Nanobody recognition of a TonB-dependent receptor-like protein

Burying a nonpolar surface is favorable, but burying the polar groups around it is costly unless they find new partners. This site on a TonB-dependent receptor-like protein from Pontibacter posed both problems at once. Leucine, isoleucine and valine side chains lay among acids, lysines and loops with exposed backbone, and a nanobody had to accommodate them all. The structures and binding outcomes described here were computed, with no affinity measurements behind them.

Target sequence: MKRLIFSLILAGCSLQAFAQQELIHPKEQQKQGMVPLPQPYIQINGQQIAQPSLALIKADNIESIDVLKDENATGKFGDKAKGGAILIKAKYTAEFSTMQDIYTLYRIPAAQQTLKVVINNKLVKDTNLILANLEQIEKVEVKKQDITAPVRWSLNDEEEFLHIIPKPQTKQ

Starting nanobody: DVQLVESGGGLVQPGGSLRLSCAASESIFSSNLMAWYRQGPGEQRELVAVIAPNGKSGYADSVKGRFTISRDNAKNMVYLLMSNLRPEDTAVYYCNRSPGGPWGQGTQVTVSS

Here is the predicted structure of the unmutated complex.
């Protein structure tokens, strides 16, 4: 219902009339899920990586992580790092594969290479930022979006997505 | 459906300690960097600490040396041990896989005398 949806969105910003004068616990805003947060800039060995693609990085390859925020992040990386920066150092022996390498290895037909990519149930906005350790990929498959999920990637229930399913990381 | 539950917040005096806990669903937790964020009054949510599946961790400079992030992969749990708390650490603390949603309710930490 349009009015209820607008009330919930506006109520997320102005829920309870006293919100203008009191601190509002953010739980209701978060249930509505409509307040965007800046994504951090993430890199591995100096190369930017999409956040969902981190699930395709073998954990044993990670040697260290640095975190930057505020001016330390934006001064180094510009506006793309206004949400902070996560700087991952990986072993020099790690081999990273691109989305093109994945298309080739899994013999993805050209017609399917235009599909939006989902990794670990998260949509990838820029597939050029996909990096993977191929050994962390369990399977690659084409599926329609899960209409039972709380977040939808498309209004078209029949839209297909290319899913890259990561292996579980080593539990140790 | 609840995919994240943060807990362990409270009121504490400056210099005190708290341990935050985060119970995450398998779909949020599995194979992901996990992170703690915080949002102070009138501020944007900011990254505090991250932890990889192998236990390697990183911290924002403002909390380095005072906060310790850890994870229990068997239980899908993430923790934040906060020591030597300061008034500027007052915030709602959230955990998530490396940033995105959906977010949990968060847990309020208030550092005041």
């Amino acid at each position: 219902m349009k009015r209820l949806i607008f009330s919930l969105i506006l109520a997320g910003c102005s829920l309870q009339a006293f919100a203008q004068q009191e601190l509002i616990h953010p739980k209701e805003q978060q249930k509505q899920g409509m307040v965007p947060l800046p994504q951090p800039y993430i890199q591995i060995n100096g190369q930017q990586i999409a956040q969902p693609s981190l699930a395709l990085i073998k954990a044993d390859n990670i040697e260290s992580i640095d975190v930057l925020k505020d001016e330390n992040a934006t001064g180094k990386f510009g506006d793309k790092a206004k949400g902070g920066a996560i700087l991952i150092k990986a072993k020099y022996t790690a081999e990273f594969s691109t989305m093109q390498d994945i298309y080739t290895l899994y013999r993805i037909p050209a017609a399917q290479q235009t599909l939006k990519v989902v990794i670990n149930n998260k949509l990838v906005k820029d597939t050029n930022l996909i990096l993977a350790n191929l050994e962390q990929i369990e399977k690659v498959e084409v599926k329609k979006q899960d209409i039972t999920a709380p977040v939808r990637w498309s209004l078209n229930d029949e839209e297909e997505f290319l899913h890259i399913i990561p292996k579980p990381q080593t539990k140790q | 459906d609840v995919q994240l539950v943060e807990s362990g917040g409270g009121l504490v005096q400056p210099g005190g300690s708290l341990r935050l806990s985060c119970a995450a669903s398998e779909s949020i937790f599995s194979s992901n960097l996990m992170a703690w964020y915080r949002q102070g009054p009138g501020e944007q949510r900011e990254l505090v600490a991250v932890i990889a599946p192998n236990g390697k961790s990183g911290y924002a400079d403002s909390v380095k040396g005072r906060f310790t992030i850890s994870r229990d992969n068997a239980k899908n749990m993430v923790y934040l041990l906060m020591s030597n708390l300061r008034p500027e650490d007052t915030a709602v603390y959230y955990c998530n896989r490396s940033p995105g949603g959906p977010w949990g309710q968060g847990t309020q930490v208030t550092v005041s005398s």

Residues are numbered sequentially along each chain, without an antibody numbering scheme. In the starting model, the binder's L33, L47, V50 and A52 covered a nonpolar patch formed by the target's L54, I62, I65, V67 and I86. Binder R45 and W103 rested against target L37, and binder E46 formed a salt bridge with target K69. A script chose the replacements, all in the binder, and each trial was built on the running best and compared with it.

Trial 1. The replacement S31->R, in CDR1, was examined. Predicted binding was greatly diminished. The serine had rested against Q169 in the target's C-terminal loop, whereas the variant could not be placed on the target with confidence. A long, charged side chain may have been too much for a space that suited serine.

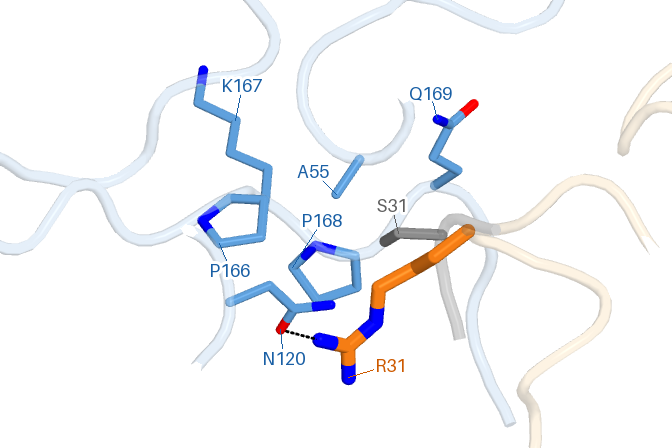
Binder S31->R near target P168 and Q169, with the old side chain gray, the new one orange and target residues blue. In every panel, a dashed line is a polar contact in that particular model; only those that persist from model to model count as bonds in the text.

Trial 2. The variant with F29->L in CDR1 and K56->R in CDR2 was predicted to bind far worse. Binder F29 had made no lasting contact with the target, while K56 had lain against target I62 and E63. Both replacements preserved chemical character, yet no reliable complex emerged. The former contacts did not explain this, and neither change could be singled out.

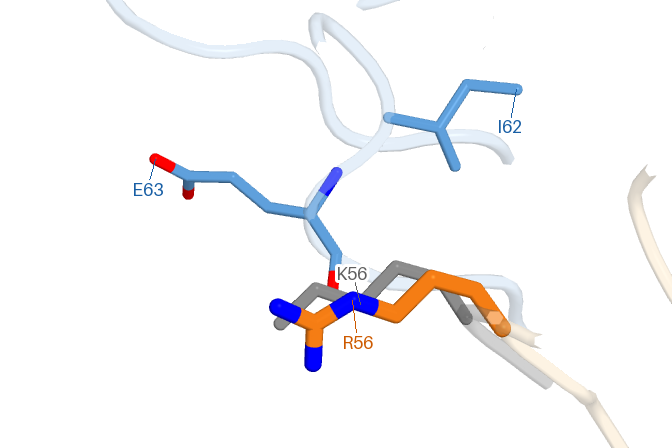
Binder K56->R beside target I62 and E63.

Trial 3. With K56->L and the CDR3 replacement P99->S, the modelled grip loosened greatly. The binding mode became uncertain. Leucine removed a positive charge beside the target's acidic E63, and serine removed a rigid ring that had rested on target P40. Either loss could have mattered.

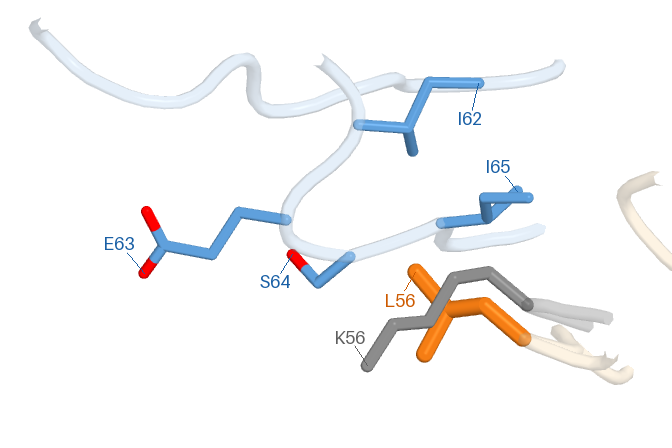
Binder K56->L beside target I62, E63, S64 and I65.

Trial 4. Against the running best, the variant with N54->E and P99->V lost heavily on predicted affinity. Binder N54, in CDR2, had hydrogen-bonded to the backbone of target A59 and I62. Glutamate lacks the amide's donor group and would have brought negative charge near target D60 and E63, while valine altered the contact with target P40. These were plausible costs, but no dependable arrangement was found in which to check them.

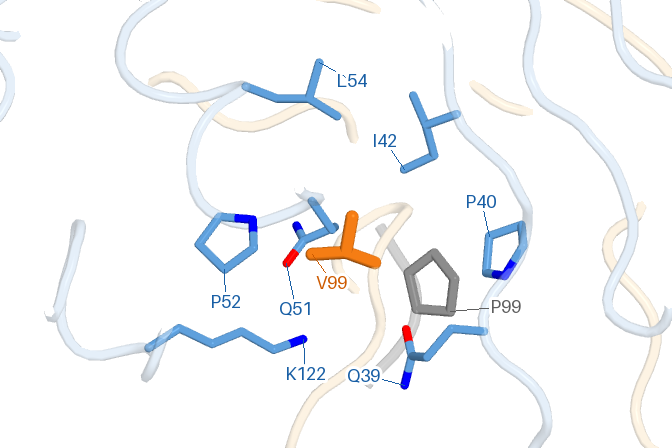
Binder P99->V near target Q39, P40 and Q51, with the variant laid onto the earlier design's pose.

Trial 5. The next replacement examined was A52->N, in CDR2. Computed binding fell sharply. The alanine's methyl group had sat against target I62, and with asparagine the nanobody had no well-defined position. A larger, polar group probably fitted poorly against this hydrocarbon surface, which offered little to repay the loss of its water.

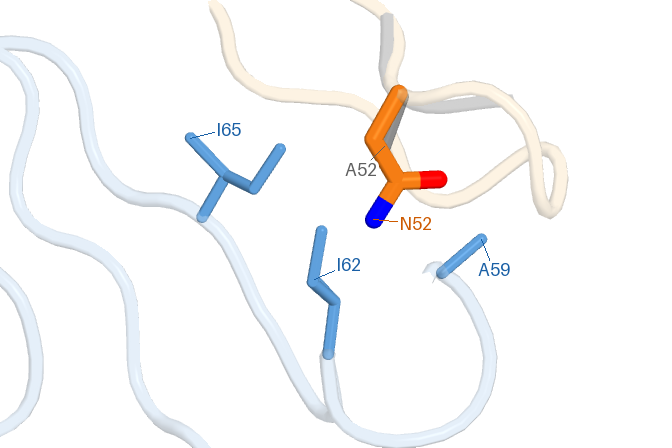
Binder A52->N near target A59, I62 and I65, overlaid on the earlier design's pose.

Trial 6. Combining S31->R with S98->R, in CDR3, gave a variant expected to bind much worse. Binder S98 had hydrogen-bonded through its backbone to target Q51, but the new complex was too uncertain to inspect. Since S31->R had been damaging alone, little could be learned about arginine at position 98.

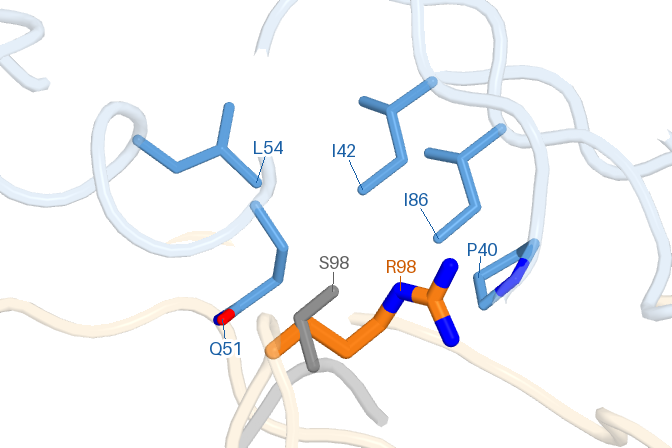
Binder S98->R near target Q51, L54 and I86, overlaid on the earlier design's pose.

Trial 7. The predicted grip of the variant with S31->K and P99->V was far looser. The original residues had touched target Q169 and P40, respectively, and their successors yielded no trustworthy model. This was consistent with limited room at binder position 31, although the valine may have contributed.

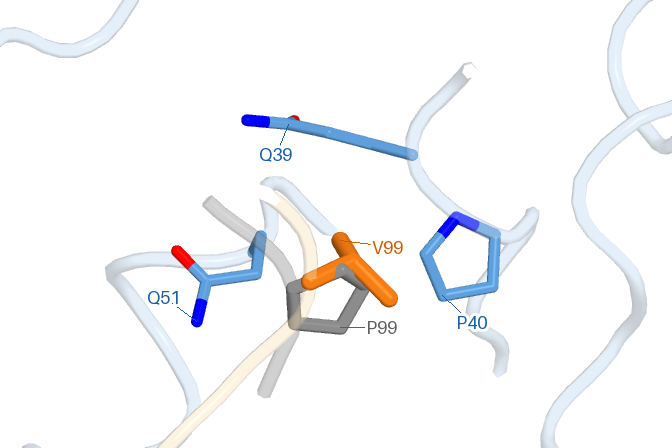
Binder P99->V near target Q39, P40 and Q51.

Trial 8. The variant with S30->N in CDR1 and N54->F fell far behind the running best on computed affinity. Binder S30 had no stable target partner to lose. Phenylalanine, however, could neither retain the hydrogen bonds of N54 to the target backbone nor form side-chain substitutes. With the docking unresolved and both residues changed, that explanation remained tentative.

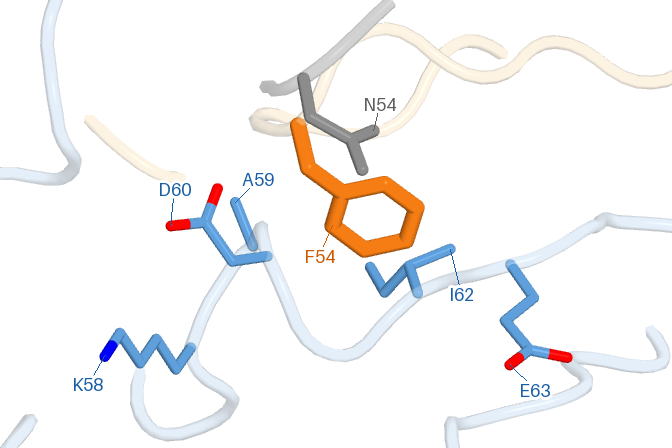
Binder N54->F near target A59, D60 and I62, overlaid on the earlier design's pose.

Trial 9. P53->T in CDR2 was examined together with P99->K. Modelled binding was severely diminished. Binder P53 had touched target A59 and Q169, and binder P99 had touched target P40; the variant settled into no credible complex. Removing both prolines may have relaxed the loops, and the lysine added positive charge in the neighborhood of target K122.

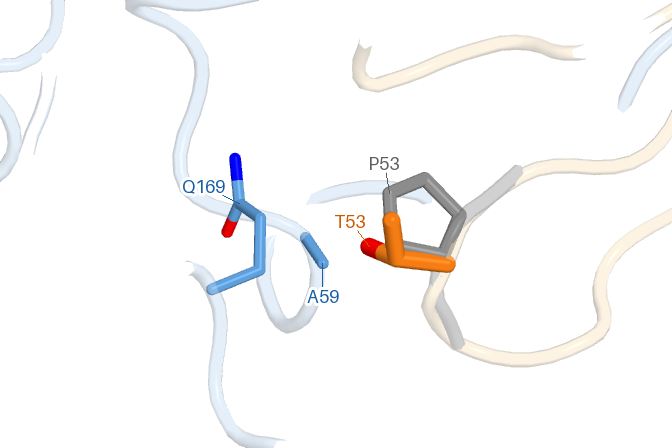
Binder P53->T near target A59 and Q169, overlaid on the earlier design's pose.

Trial 10. The S30->R variant was predicted to bind better. Where serine had made no sustained contact, arginine formed a salt bridge with target E138 and a hydrogen bond to the backbone of target P166, while its own backbone bonded to target N120. Its length and charge apparently brought new partners within reach. The nanobody also shifted, gaining a hydrogen bond from the binder R97 backbone to target Q51 and losing that between binder S62 and target K69. S30->R was carried forward.

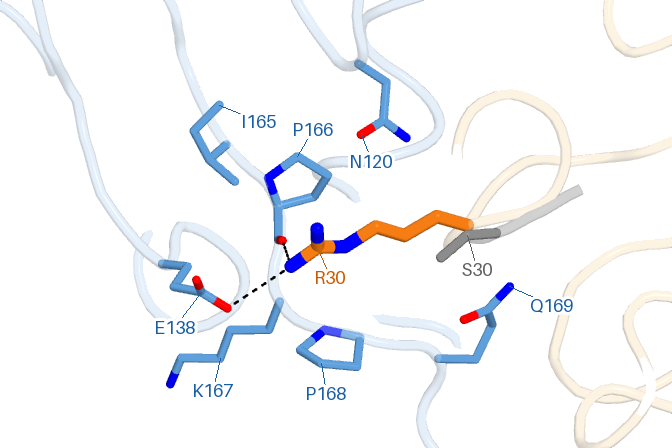
Binder S30->R with target N120, E138 and P166.

Trial 11. With P53->E, the computed grip loosened. Glutamate kept the proline's contact with target A59 and also reached Q169. Elsewhere some hydrogen bonds appeared, but binder R30 lost its links to target E138 and N120, and binder S31 left target A55. The cost may therefore have arisen in neighboring CDR1, and the proline was retained.

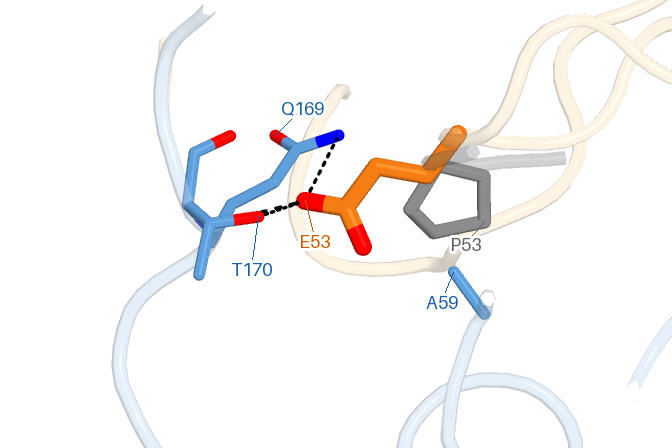
Binder P53->E beside target A59, Q169 and T170.

Trial 12. Against the running best, the variant with S31->N and S98->K lost by a wide margin on predicted affinity. Binder S31 had by now been hydrogen-bonding to the backbone of target K167 and Q169, and binder S98 to target K122. No convincing complex survived their replacement. Asparagine may have crowded the target loop, or the new lysine may have been repelled by K122.

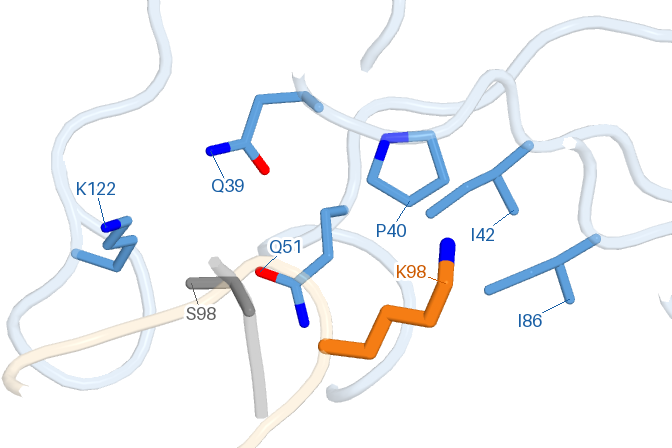
Binder S98->K near target Q51, I86 and K122, overlaid on the earlier design's pose.

Trial 13. P99->V was examined on its own. Predicted binding was diminished. Valine kept the proline's contacts with target Q39 and P40 but exchanged L37 for Q51, from which binder S98 withdrew. Binder W103 regained target L37, so the contacts alone did not clearly explain the decline. Proline's constraint on the CDR3 backbone may have been the valuable feature.

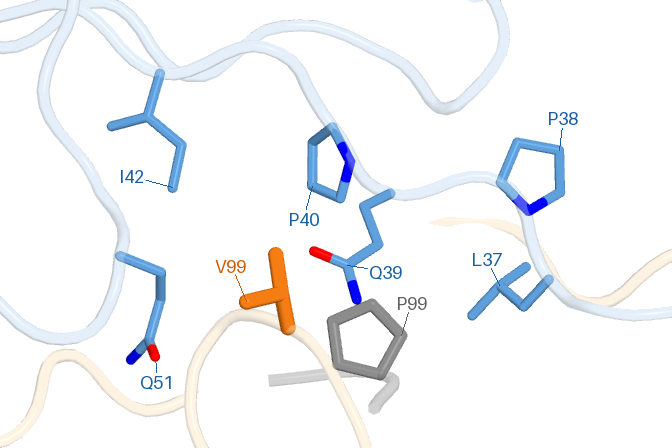
Binder P99->V beside target L37, Q39, P40 and Q51.

Trial 14. The variant with L33->F in CDR1 and S98->L was expected to bind better. Binder L33 had touched only target L54, whereas phenylalanine also reached I62 and I88. At position 98, leucine gave up the serine's contacts with target Q51 and K122 and settled against L54 and I86. Fuller burial of the nonpolar patch probably outweighed the losses, which included the bond from binder R30 to target N120. Both replacements were kept, although their separate contributions were unknown.

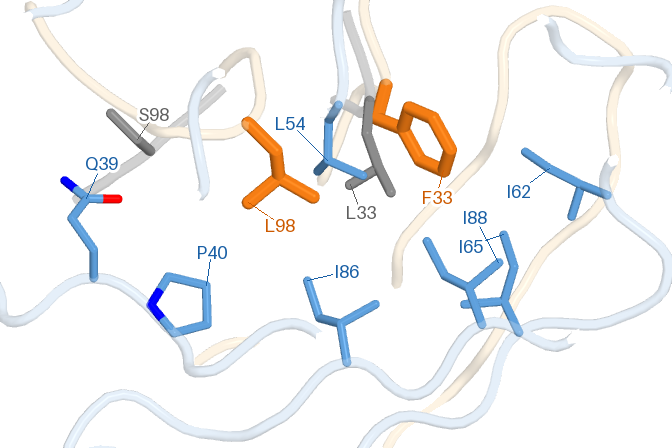
Binder L33->F and S98->L against target L54, I62, I86 and I88.

Trial 15. With N54->Y and K56->R, the modelled grip tightened. Tyrosine surrendered the asparagine's bond to the backbone of target A59, but spread across A59, D60, Q169, T170 and K171 and hydrogen-bonded to D60. Arginine retained the lysine's contacts with target I62 and E63, added I65, and bonded to the E63 backbone. Both side chains combine a broad surface with a hydrogen-bond donor, which seemed to suit this partly polar rim. The pair was carried forward, with the credit undivided. K56->R had fared badly in trial 2, so its companion or the surrounding sequence evidently mattered.

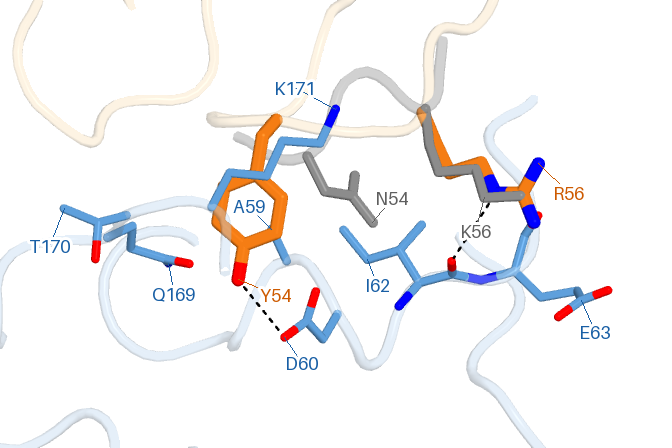
Binder N54->Y and K56->R with target D60, I62, E63, Q169 and K171.

Trial 16. Against the running best, the S57->N variant roughly tied on computed affinity. Serine and asparagine at this CDR2 position each only grazed target I65, so there was presumably little to gain or lose. The serine stayed.

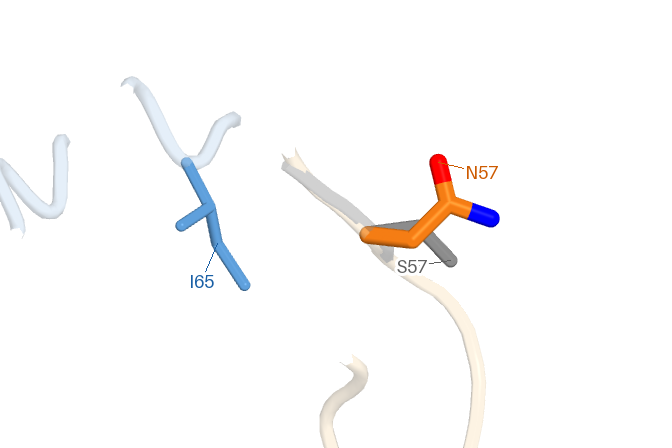
Binder S57->N near target I65.

Trial 17. F33->I was examined together with Y54->N. Predicted binding was greatly diminished. Isoleucine held target L54 but lost I62 and I88. Asparagine recovered hydrogen bonds to the backbone of target A59 and I62, at the expense of the tyrosine's contacts with D60 and Q169 through K171. The nanobody shifted, and binder R56 lost target I65. The result suggested that at least one of the two aromatic side chains was important, and neither replacement was kept.

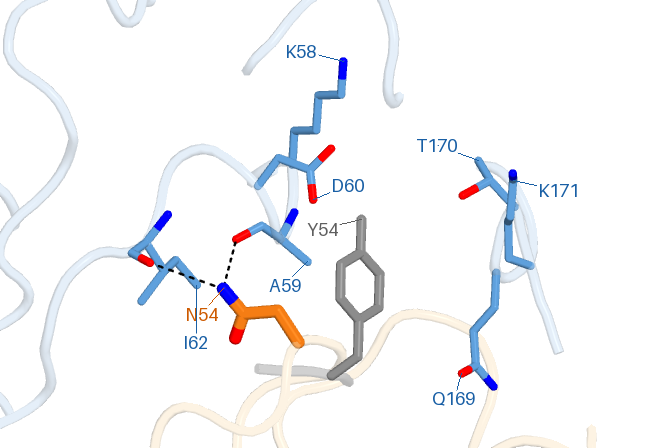
Binder Y54->N near target A59, D60, I62 and Q169 through K171.

The best design overall was that of trial 15, carrying S30->R, L33->F, N54->Y, K56->R and S98->L. It was predicted to bind far better than the starting nanobody, with a confidently modelled interface.

Final nanobody: DVQLVESGGGLVQPGGSLRLSCAASESIFRSNFMAWYRQGPGEQRELVAVIAPYGRSGYADSVKGRFTISRDNAKNMVYLLMSNLRPEDTAVYYCNRLPGGPWGQGTQVTVSS

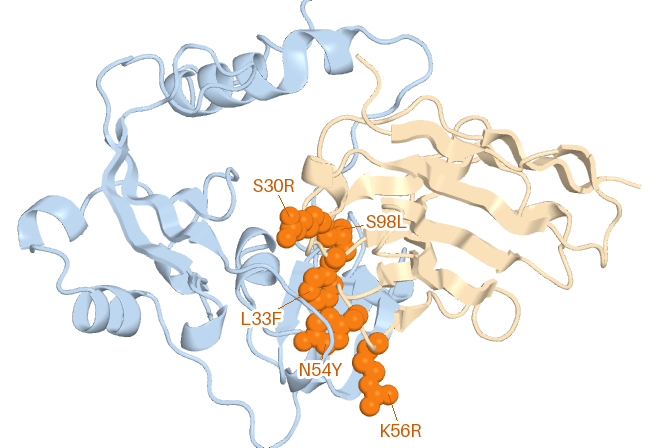
The whole final complex, with the target pale blue, the binder pale orange and side chains that differ from the start as orange spheres.

For this target, the predictions favored broad coverage of the nonpolar patch. An aromatic ring at binder position 33 spanned target L54, I62 and I88, while aliphatic residues at 47, 50 and 98 covered V67 and I86 between them. At the rim, they favored large hydrogen-bond donors, namely binder Y54 at target D60 and binder R56 at the E63 backbone. The framework supplied Y37, R45 and W103 against target L37, with salt bridges from binder E46 to target K69 and from binder K64 to target D66, although these positions were never varied. Arginine at binder position 30 helped when introduced, but showed no persistent contact in the final model.

The predictions also favored keeping the binder's S31 and A52 small and retaining the prolines at 53 and 99. The clearest replacements to avoid, each unfavorable alone, were S31->R, A52->N, P53->E and P99->V. Positive charge at 98 and glutamate or phenylalanine at 54 were suspect, but were seen only alongside other changes.